# Side-chain substitutions in a minibinder against an archaeal ribonuclease HI family protein

An aspartate sat among the leucines of a target helix, placing a negative charge in an otherwise oily stretch of the binding site. The target was an archaeal ribonuclease HI family protein, and the binder was a helical minibinder of 82 residues.

Target sequence: MISAYSDGGSRGNPGKSAYAIVIVKDGRVVHQHAEFLGTHTNNYAEYRGLISAISKVIELGETDAEFVMDSELVIKQMRGEYKVRSPDMRALHDDAAALASLIPNVRFRNVRRSEEFIPMADSLLNAEMDRNRGARCTLFTVLC

Starting binder sequence: DTMAFEKFAMRVAAEGGSERSRIAAIVVRSMIKLAITQVELRIFLRAPPDPNSRDAQRVIKLKERTIRTNQRKIAELRPLIQ

A model of the two together, with the target as the first chain:
């Protein structure tokens, strides 16, 4: 089983935003990544982090995965327990769900911010934010 | 059908030789790359940094090319292992 942790946030809502992921297998970190997103809401950043985590687990070929966040809202939306009202968040939710459907066994779990590998994801997120005070969207910079 | 491509690859490996298993692996990797790239493009198109810049258009064109390449690989190779 693989456990993928993601955290996303913004400084302001909307504001400068980023996400980070930490992927753990057999108690060991096997992948970590952070990405600056430009100006977005906190929930946008949370979903982008989740999508990145799901994509990486798929690329690793894992068939039994859990996705862990400190966002109760996103986790409950992915579990089908909460409605997704915003059209922008619904589009991201649907993207996340479509990718997750490629993994045979998937669980979504929320934890407190101080638990498990969320503090590591939070640290990566804040470092990415600090590195990019006033910077542009990182999706674009991958090609530059 | 969340396990379709994994079950498919295992069945081909059990029934075919190393060539059929190799082709199955290429098809699975192409299906994965296609799915991920389609999501990336949708996200980019909804919130590009500057939708009219040459850099934004280059990102769009690269992702579209990746999509077409993997669609072509799947179309060409999947019939060889069914």
């Amino acid at each position: 089983m693989i456990s993928a942790y993601s955290d996303g946030g913004s400084r302001g809502n909307p504001g400068k935003s980023a996400y980070a992921i930490v992927i753990v297998k057999d108690g060991r970190v096997v992948h970590q990544h952070a990405e600056f997103l430009g100006t977005h809401t906190n929930n946008y950043a949370e979903y982008r982090g989740l999508i990145s985590a799901i994509s990486k687990v798929i690329e690793l070929g894992e068939t039994d995965a859990e996705f862990v966040m400190d966002s109760e809202l996103v986790i409950k939306q992915m579990r089908g327990e909460y409605k997704v009202r915003s059209p922008d968040m619904r589009a991201l939710h649907d993207d996340a769900a479509a990718l997750a459907s490629l993994i045979p066994n998937v669980r979504f779990r929320n934890v407190r911010r101080s638990e498990e590998f969320i503090p590591m994801a939070d640290s990566l997120l804040n470092a990415e934010m600090d590195r990019n005070r006033g910077a542009r969207c990182t999706l674009f910079t991958v090609l530059c | 059908d969340t396990m379709a491509f994994e079950k498919f690859a295992m069945r081909v490996a059990a029934e075919g030789g190393s060539e059929r298993s190799r082709i199955a692996a290429i098809v699975v990797r192409s299906m994965i790359k296609l799915a991920i790239t389609q999501v990336e493009l949708r996200i980019f198109l909804r919130a590009p940094p500057d939708p009219n810049s040459r850099d934004a258009q280059r990102v769009i064109k690269l992702k579209e090319r990746t999509i077409r390449t993997n669609q072509r690989k799947i179309a060409e190779l999947r019939p060889l292992i069914q």

All structures and changes in binding described here were computed, and none was checked by experiment.

In the starting model, that aspartate, target D95, formed salt bridges with R42 and R46 on binder helix 2. The same helix laid I32, I36, V39 and I43 against the target's helices.

## 1. P to V at position 48

Binder P48 sat in a loop and made no lasting contact with the target. With valine there, predicted binding moved upward. V48 made no lasting contact either, so the contacts did not explain the gain, although removing proline may have relaxed the loop. The substitution was carried forward.

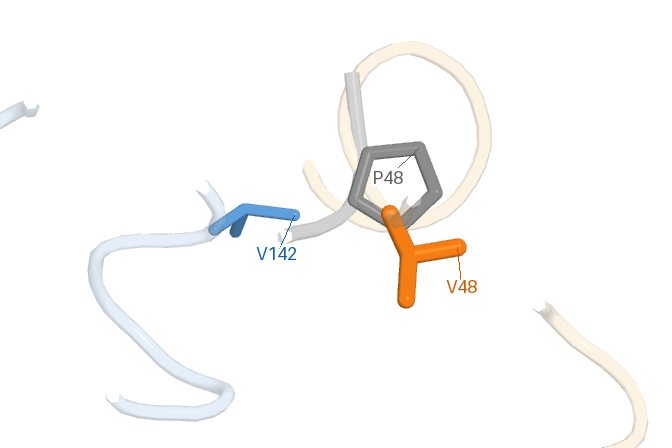
P to V at position 48 near target V142, with the old side chain in gray, the new one in orange and the target in blue. These views use one predicted model apiece and draw its polar contacts as dashes; the text goes by what most predictions agree on, which may be fewer bonds.

## 2. T to I at position 2

Binder T2, near the start of helix 1, had no regular partner on the target. The predicted affinity with isoleucine roughly equalled that of the best design so far. I2 also found no partner, which probably left its added hydrophobic surface unused. T2 was retained.

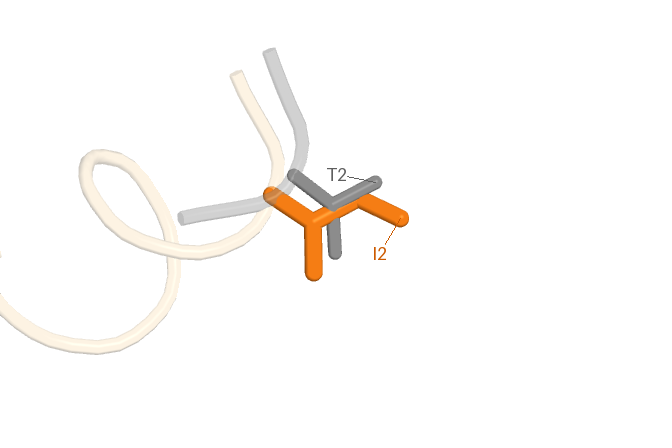
T to I at position 2, with no target residue near enough to be drawn.

## 3. D to E at position 55

Binder D55, on helix 3, grazed target L139. The change to glutamate seemed to do nothing for predicted binding. The longer side chain carried the same charge and held no stable contact, suggesting that the light touch on L139 mattered little. D55 stayed.

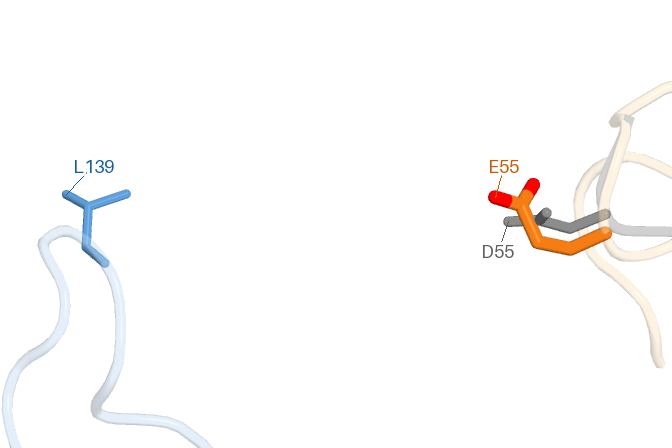
D to E at position 55, shown with target L139.

## 4. R to K at position 46

Binder R46, on helix 2, rested against target A91 and paired with target D95. After substitution with lysine, modelled binding remained comparable. The binder shifted, and K46 formed a salt bridge with target D88 instead. Binder F44 gained target L143 and binder P49 gained target C144, while binder I43 lost target I51. These exchanges may have balanced out, and R46 was kept.

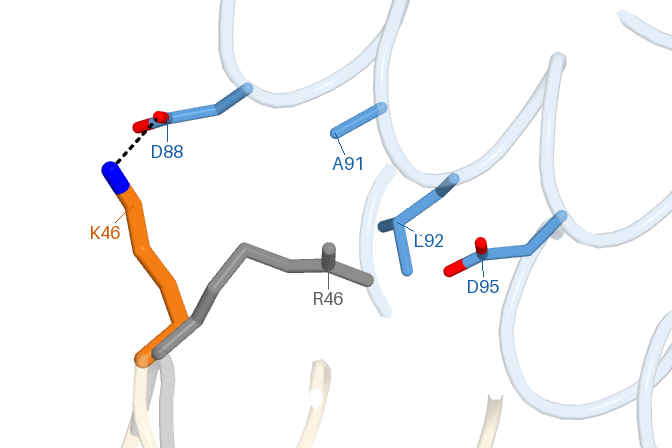
R to K at position 46, shown with target D88, A91, L92 and D95.

## 5. F to Q at position 44

Binder F44, on helix 2, lightly brushed target loop residues L139 and V142 in the best design so far. The predicted consequence of glutamine was weakened binding. Q44 lay against V142, the binder moved, and binder A47 met target C144. A polar amide probably suited this hydrophobic loop less well than an aromatic ring, despite the new contacts. F44 stayed.

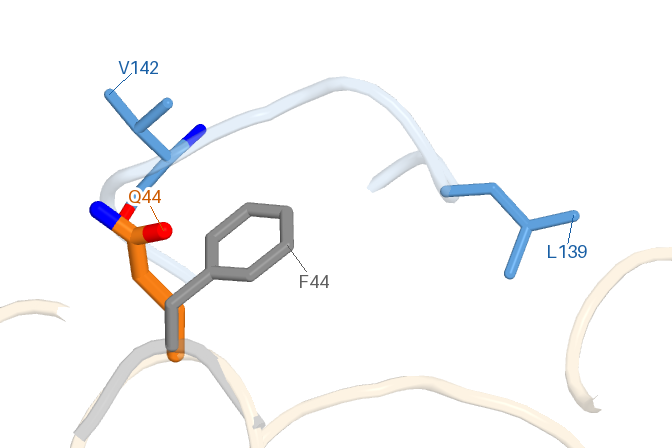
F to Q at position 44, shown with target L139 and V142.

## 6. I to Q at position 32

Binder I32, on helix 2, leaned on target I58. The glutamine variant's engagement with the target was predicted to intensify. Q32 still touched I58, while binder I36 traded target E59 for I58. That better hydrophobic match may have contributed, though the contacts of Q32 itself offered no explanation. The substitution was carried forward alongside V48.

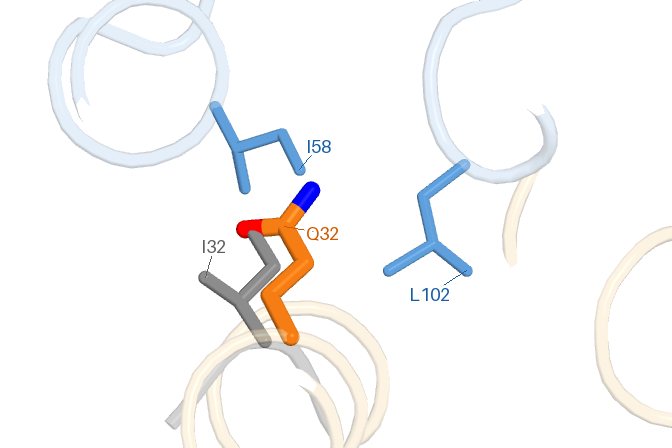
I to Q at position 32, shown with target I58 and L102.

## 7. A to F at position 47

Binder A47, at the end of helix 2, only just reached target Y44 and L143. With phenylalanine, predicted binding moved in neither direction. The ring settled against target Y44, D88 and L92. Binder R46 gained a hydrogen bond to the backbone of target P87 and a salt bridge with target D88, but lost its bridge to target D95. That loss possibly offset the gains, and A47 was retained.

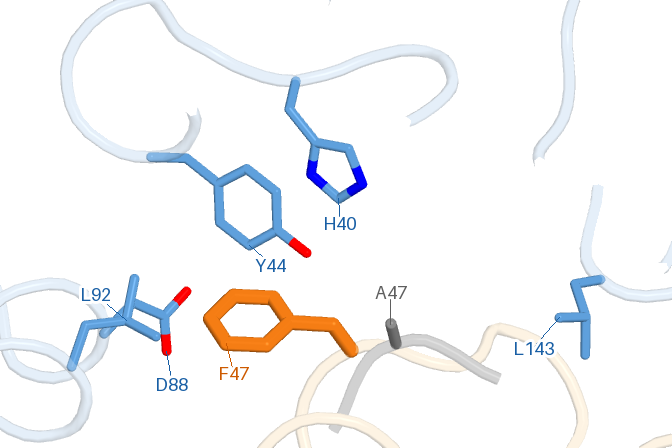
A to F at position 47, shown with target H40, Y44, D88, L92 and L143.

## 8. V to S at position 39

Binder V39, on helix 2, nestled against target D95 and L99. The predicted affinity with serine trailed that of the best design so far. S39 only skimmed target I51, D95 and L99, so the small polar side chain probably left this space underfilled. V39 stayed.

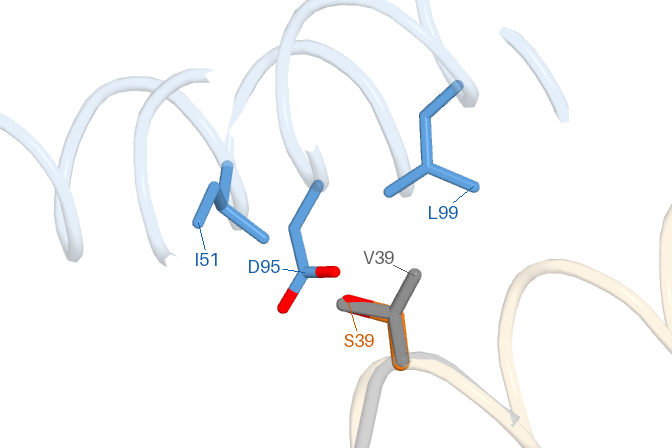
V to S at position 39, shown with target I51, D95 and L99.

## 9. V to T at position 39

The same binder valine, in contact with target D95 and L99, was next replaced by threonine. This seemed to leave predicted binding unchanged. T39 kept both contacts. Threonine shares valine's branched shape and serine's hydroxyl, which suggested that shape mattered more here than polarity. V39 was kept.

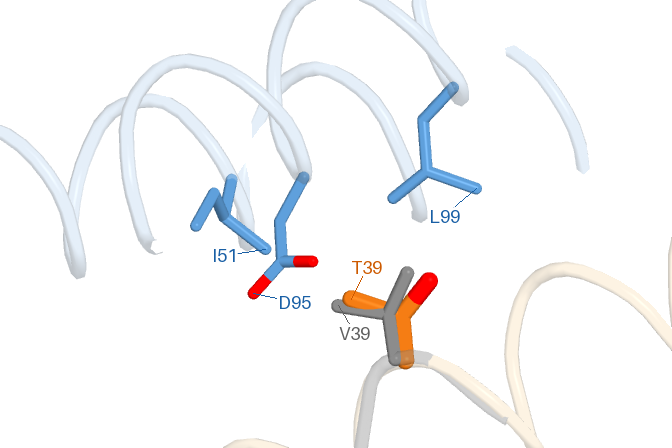
V to T at position 39, shown with target I51, D95 and L99.

## 10. E to Y at position 6

Binder E6, on helix 1, lay against target L102. After substitution with tyrosine, modelled binding improved. Y6 kept that contact and added a hydrogen bond to the backbone of L102. Tyrosine probably suited the spot because its ring could cover the leucine while its hydroxyl reached the main chain. Y6 joined V48 and Q32 in the best design so far.

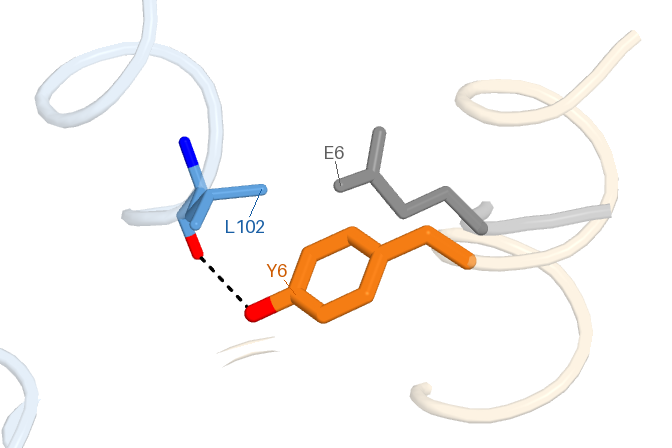
E to Y at position 6, shown with target L102.

## 11. A to L at position 35

Binder A35, on helix 2, made glancing contact with target L99 and L102. The predicted consequence of leucine was preserved binding. L35 pressed against target A98, L99 and L102, and the contacts did not reveal why this fuller hydrophobic packing brought no benefit. A35 stayed.

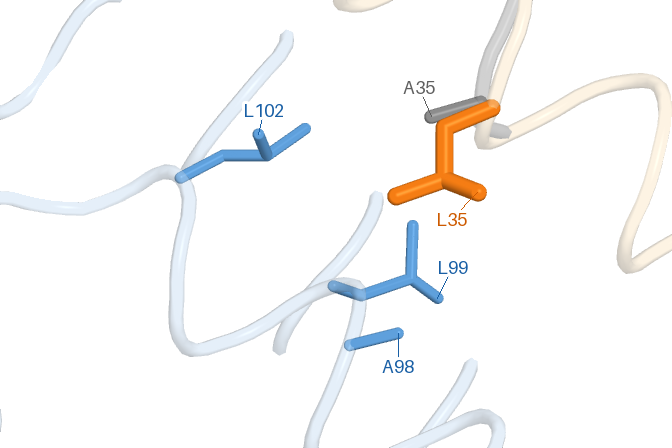
A to L at position 35, shown with target A98, L99 and L102.

## 12. Y to V at position 6

Binder Y6 rested on target L102 and hydrogen-bonded to its backbone. The valine variant's engagement with the target was predicted to fade. V6 still touched L102, but the hydrogen bond disappeared and the binder changed position. A short hydrophobic side chain was apparently no replacement for tyrosine's reach and hydroxyl. Y6 was retained.

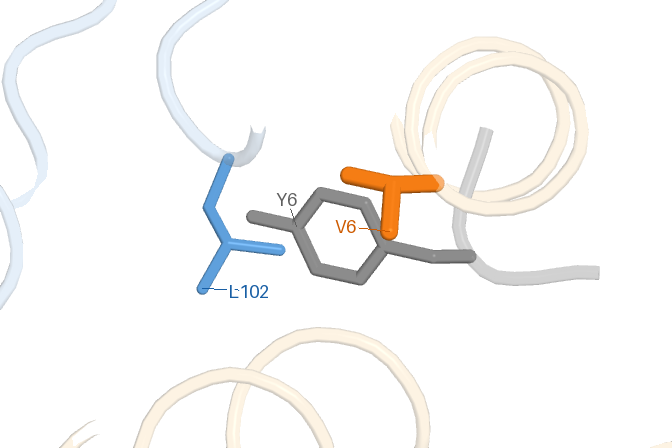
Y to V at position 6, shown with target L102.

## 13. D to F at position 55

In the best design so far, binder D55 sat against target L139. With phenylalanine, predicted binding showed no clear movement. F55 merely grazed L139, and binder F44 lost target V142. The ring apparently found no snug hydrophobic seat, and D55 was kept.

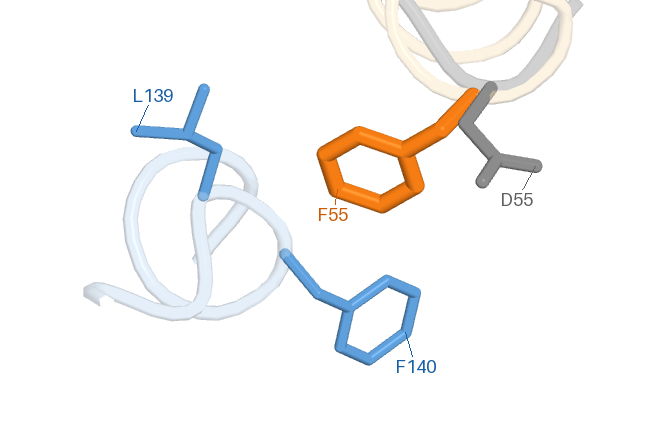
D to F at position 55, shown with target L139 and F140.

## 14. F to P at position 44

Binder F44 now rested against target V142. The predicted affinity with proline fell below that of the best design so far. P44 held no persistent target contact. As with glutamine, losing the large hydrophobic ring was a plausible cause, and proline may also have strained helix 2. F44 stayed.

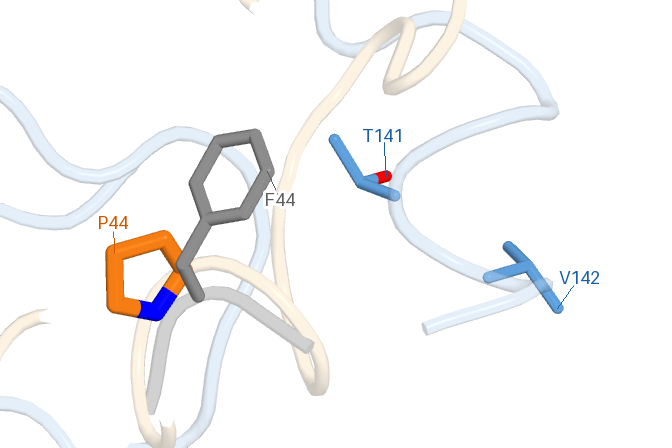
F to P at position 44, shown with target T141 and V142.

## 15. I to Q at position 43

Binder I43, on helix 2, fitted against target R48, I51 and L92. The change to glutamine seemed to make no difference to predicted binding. Q43 kept R48 and I51 but lost L92, the binder shifted, and binder F44 moved from target V142 to F140. Glutamine's methylene groups may have supplied enough of the packing. I43 was retained.

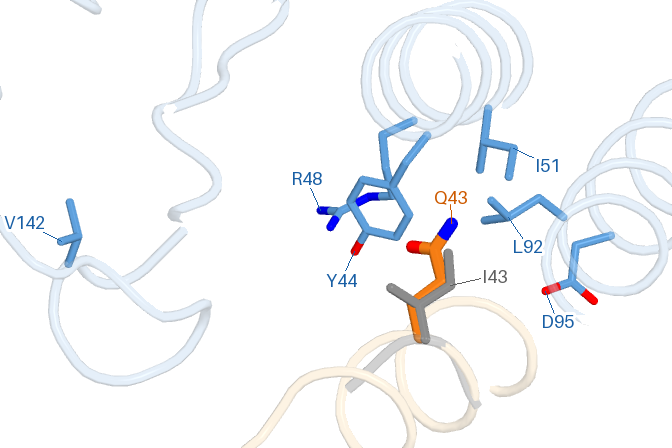
I to Q at position 43, shown with target Y44, R48, I51, L92, D95 and V142.

## 16. D to N at position 55

Binder D55, lying against target L139, was exchanged for its neutral counterpart, asparagine. Modelled binding remained comparable. N55 contacted target V142 instead. Together with the glutamate and phenylalanine variants, this suggested that neither charge nor size mattered much here. D55 stayed.

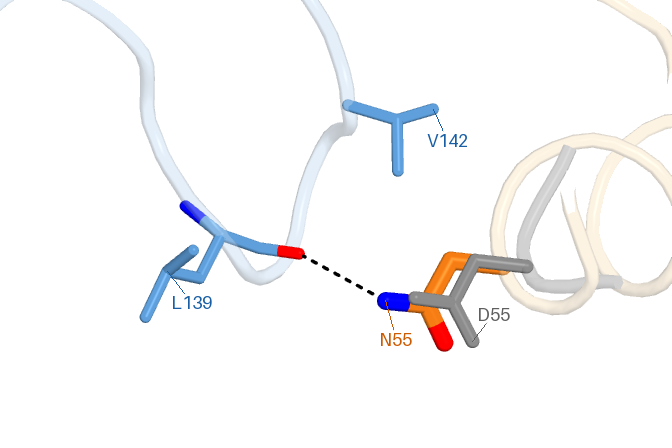
D to N at position 55, shown with target L139 and V142.

## 17. P to I at position 49

Binder loop residue P49 touched target C144. The predicted consequence of isoleucine was preserved binding. I49 had no lasting target contact, and binder F44 exchanged target V142 for F140. The contact with C144 therefore appeared dispensable. P49 was kept.

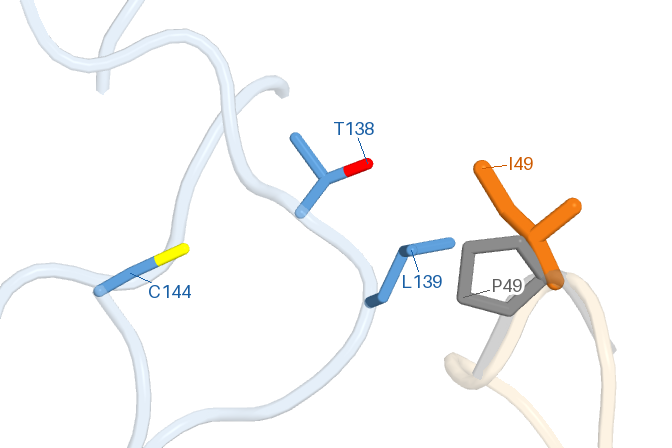
P to I at position 49, shown with target T138, L139 and C144.

## 18. M to S at position 10

Binder M10, on helix 1, lay against target loop residue P104. The serine variant's engagement with the target was predicted to remain steady. The shorter S10 made no stable contact, implying that the methionine's packing contributed little. M10 was retained.

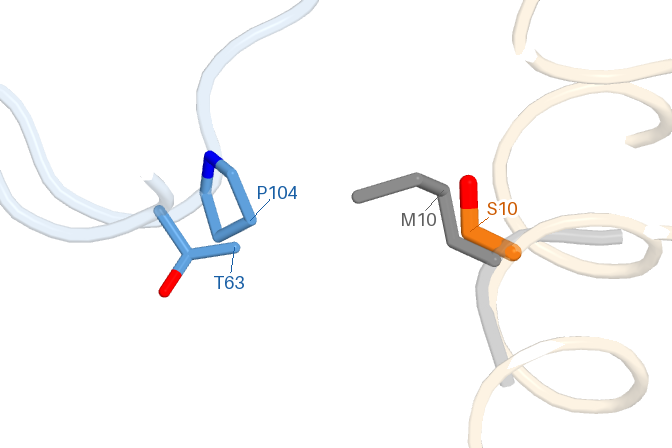
M to S at position 10, shown with target T63 and P104.

## 19. Y to N at position 6

Binder Y6, which covered target L102 and hydrogen-bonded to its backbone, was replaced by asparagine. Predicted binding moved downward. N6 only brushed target S101 and L102, without the hydrogen bond. Asparagine can form such bonds, but was probably too short to do so here. Y6 stayed.

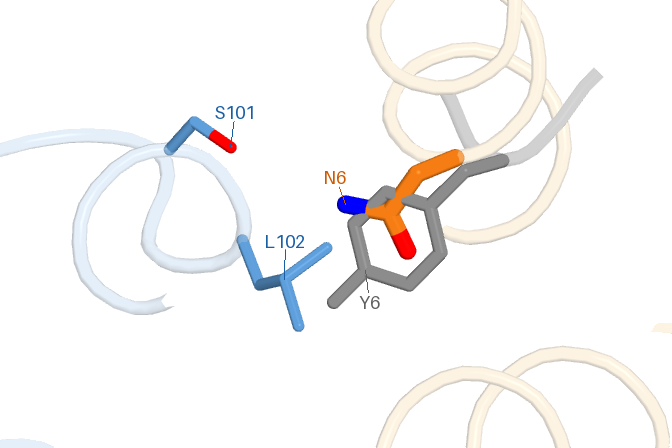
Y to N at position 6, shown with target S101 and L102.

## The resulting design

The best design overall came from step 10 and combined P to V at position 48, I to Q at position 32 and E to Y at position 6. Its predicted binding was far better than that of the starting design, and its interface was modelled with confidence.

Final binder sequence: DTMAFYKFAMRVAAEGGSERSRIAAIVVRSMQKLAITQVELRIFLRAVPDPNSRDAQRVIKLKERTIRTNQRKIAELRPLIQ

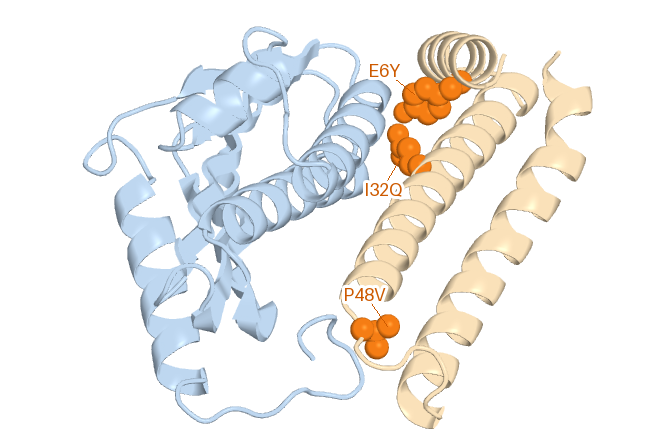
The whole final complex, with the target in pale blue, the binder in pale orange and the side chains that differ from the start as orange spheres.

## What this target wanted from a binder

The predictions favored an interface carried by binder helix 2, with support from helix 1. They preferred a branched side chain, valine or threonine, at position 39 against target D95 and L99, and phenylalanine at position 44 beside the target's hydrophobic loop. At position 6 they favored tyrosine, which both covered target L102 and bonded to its backbone. Glutamine at position 32 and valine at position 48 were also preferred, for less evident reasons.

Binder R42 and R46 paired with target D95, while binder I36 and I43 supplied packing against the target's helices. Position 46 tolerated lysine and position 43 tolerated glutamine. Positions 36 and 42 were never varied, so their importance was inferred from modelled contacts alone.

The predictions argued against serine at binder position 39, glutamine or proline at 44, and the shorter valine or asparagine at 6. Extra bulk at positions 35 and 47 added contacts without improving predicted binding, and the substitutions tried at positions 2, 10, 49 and 55 left it about the same.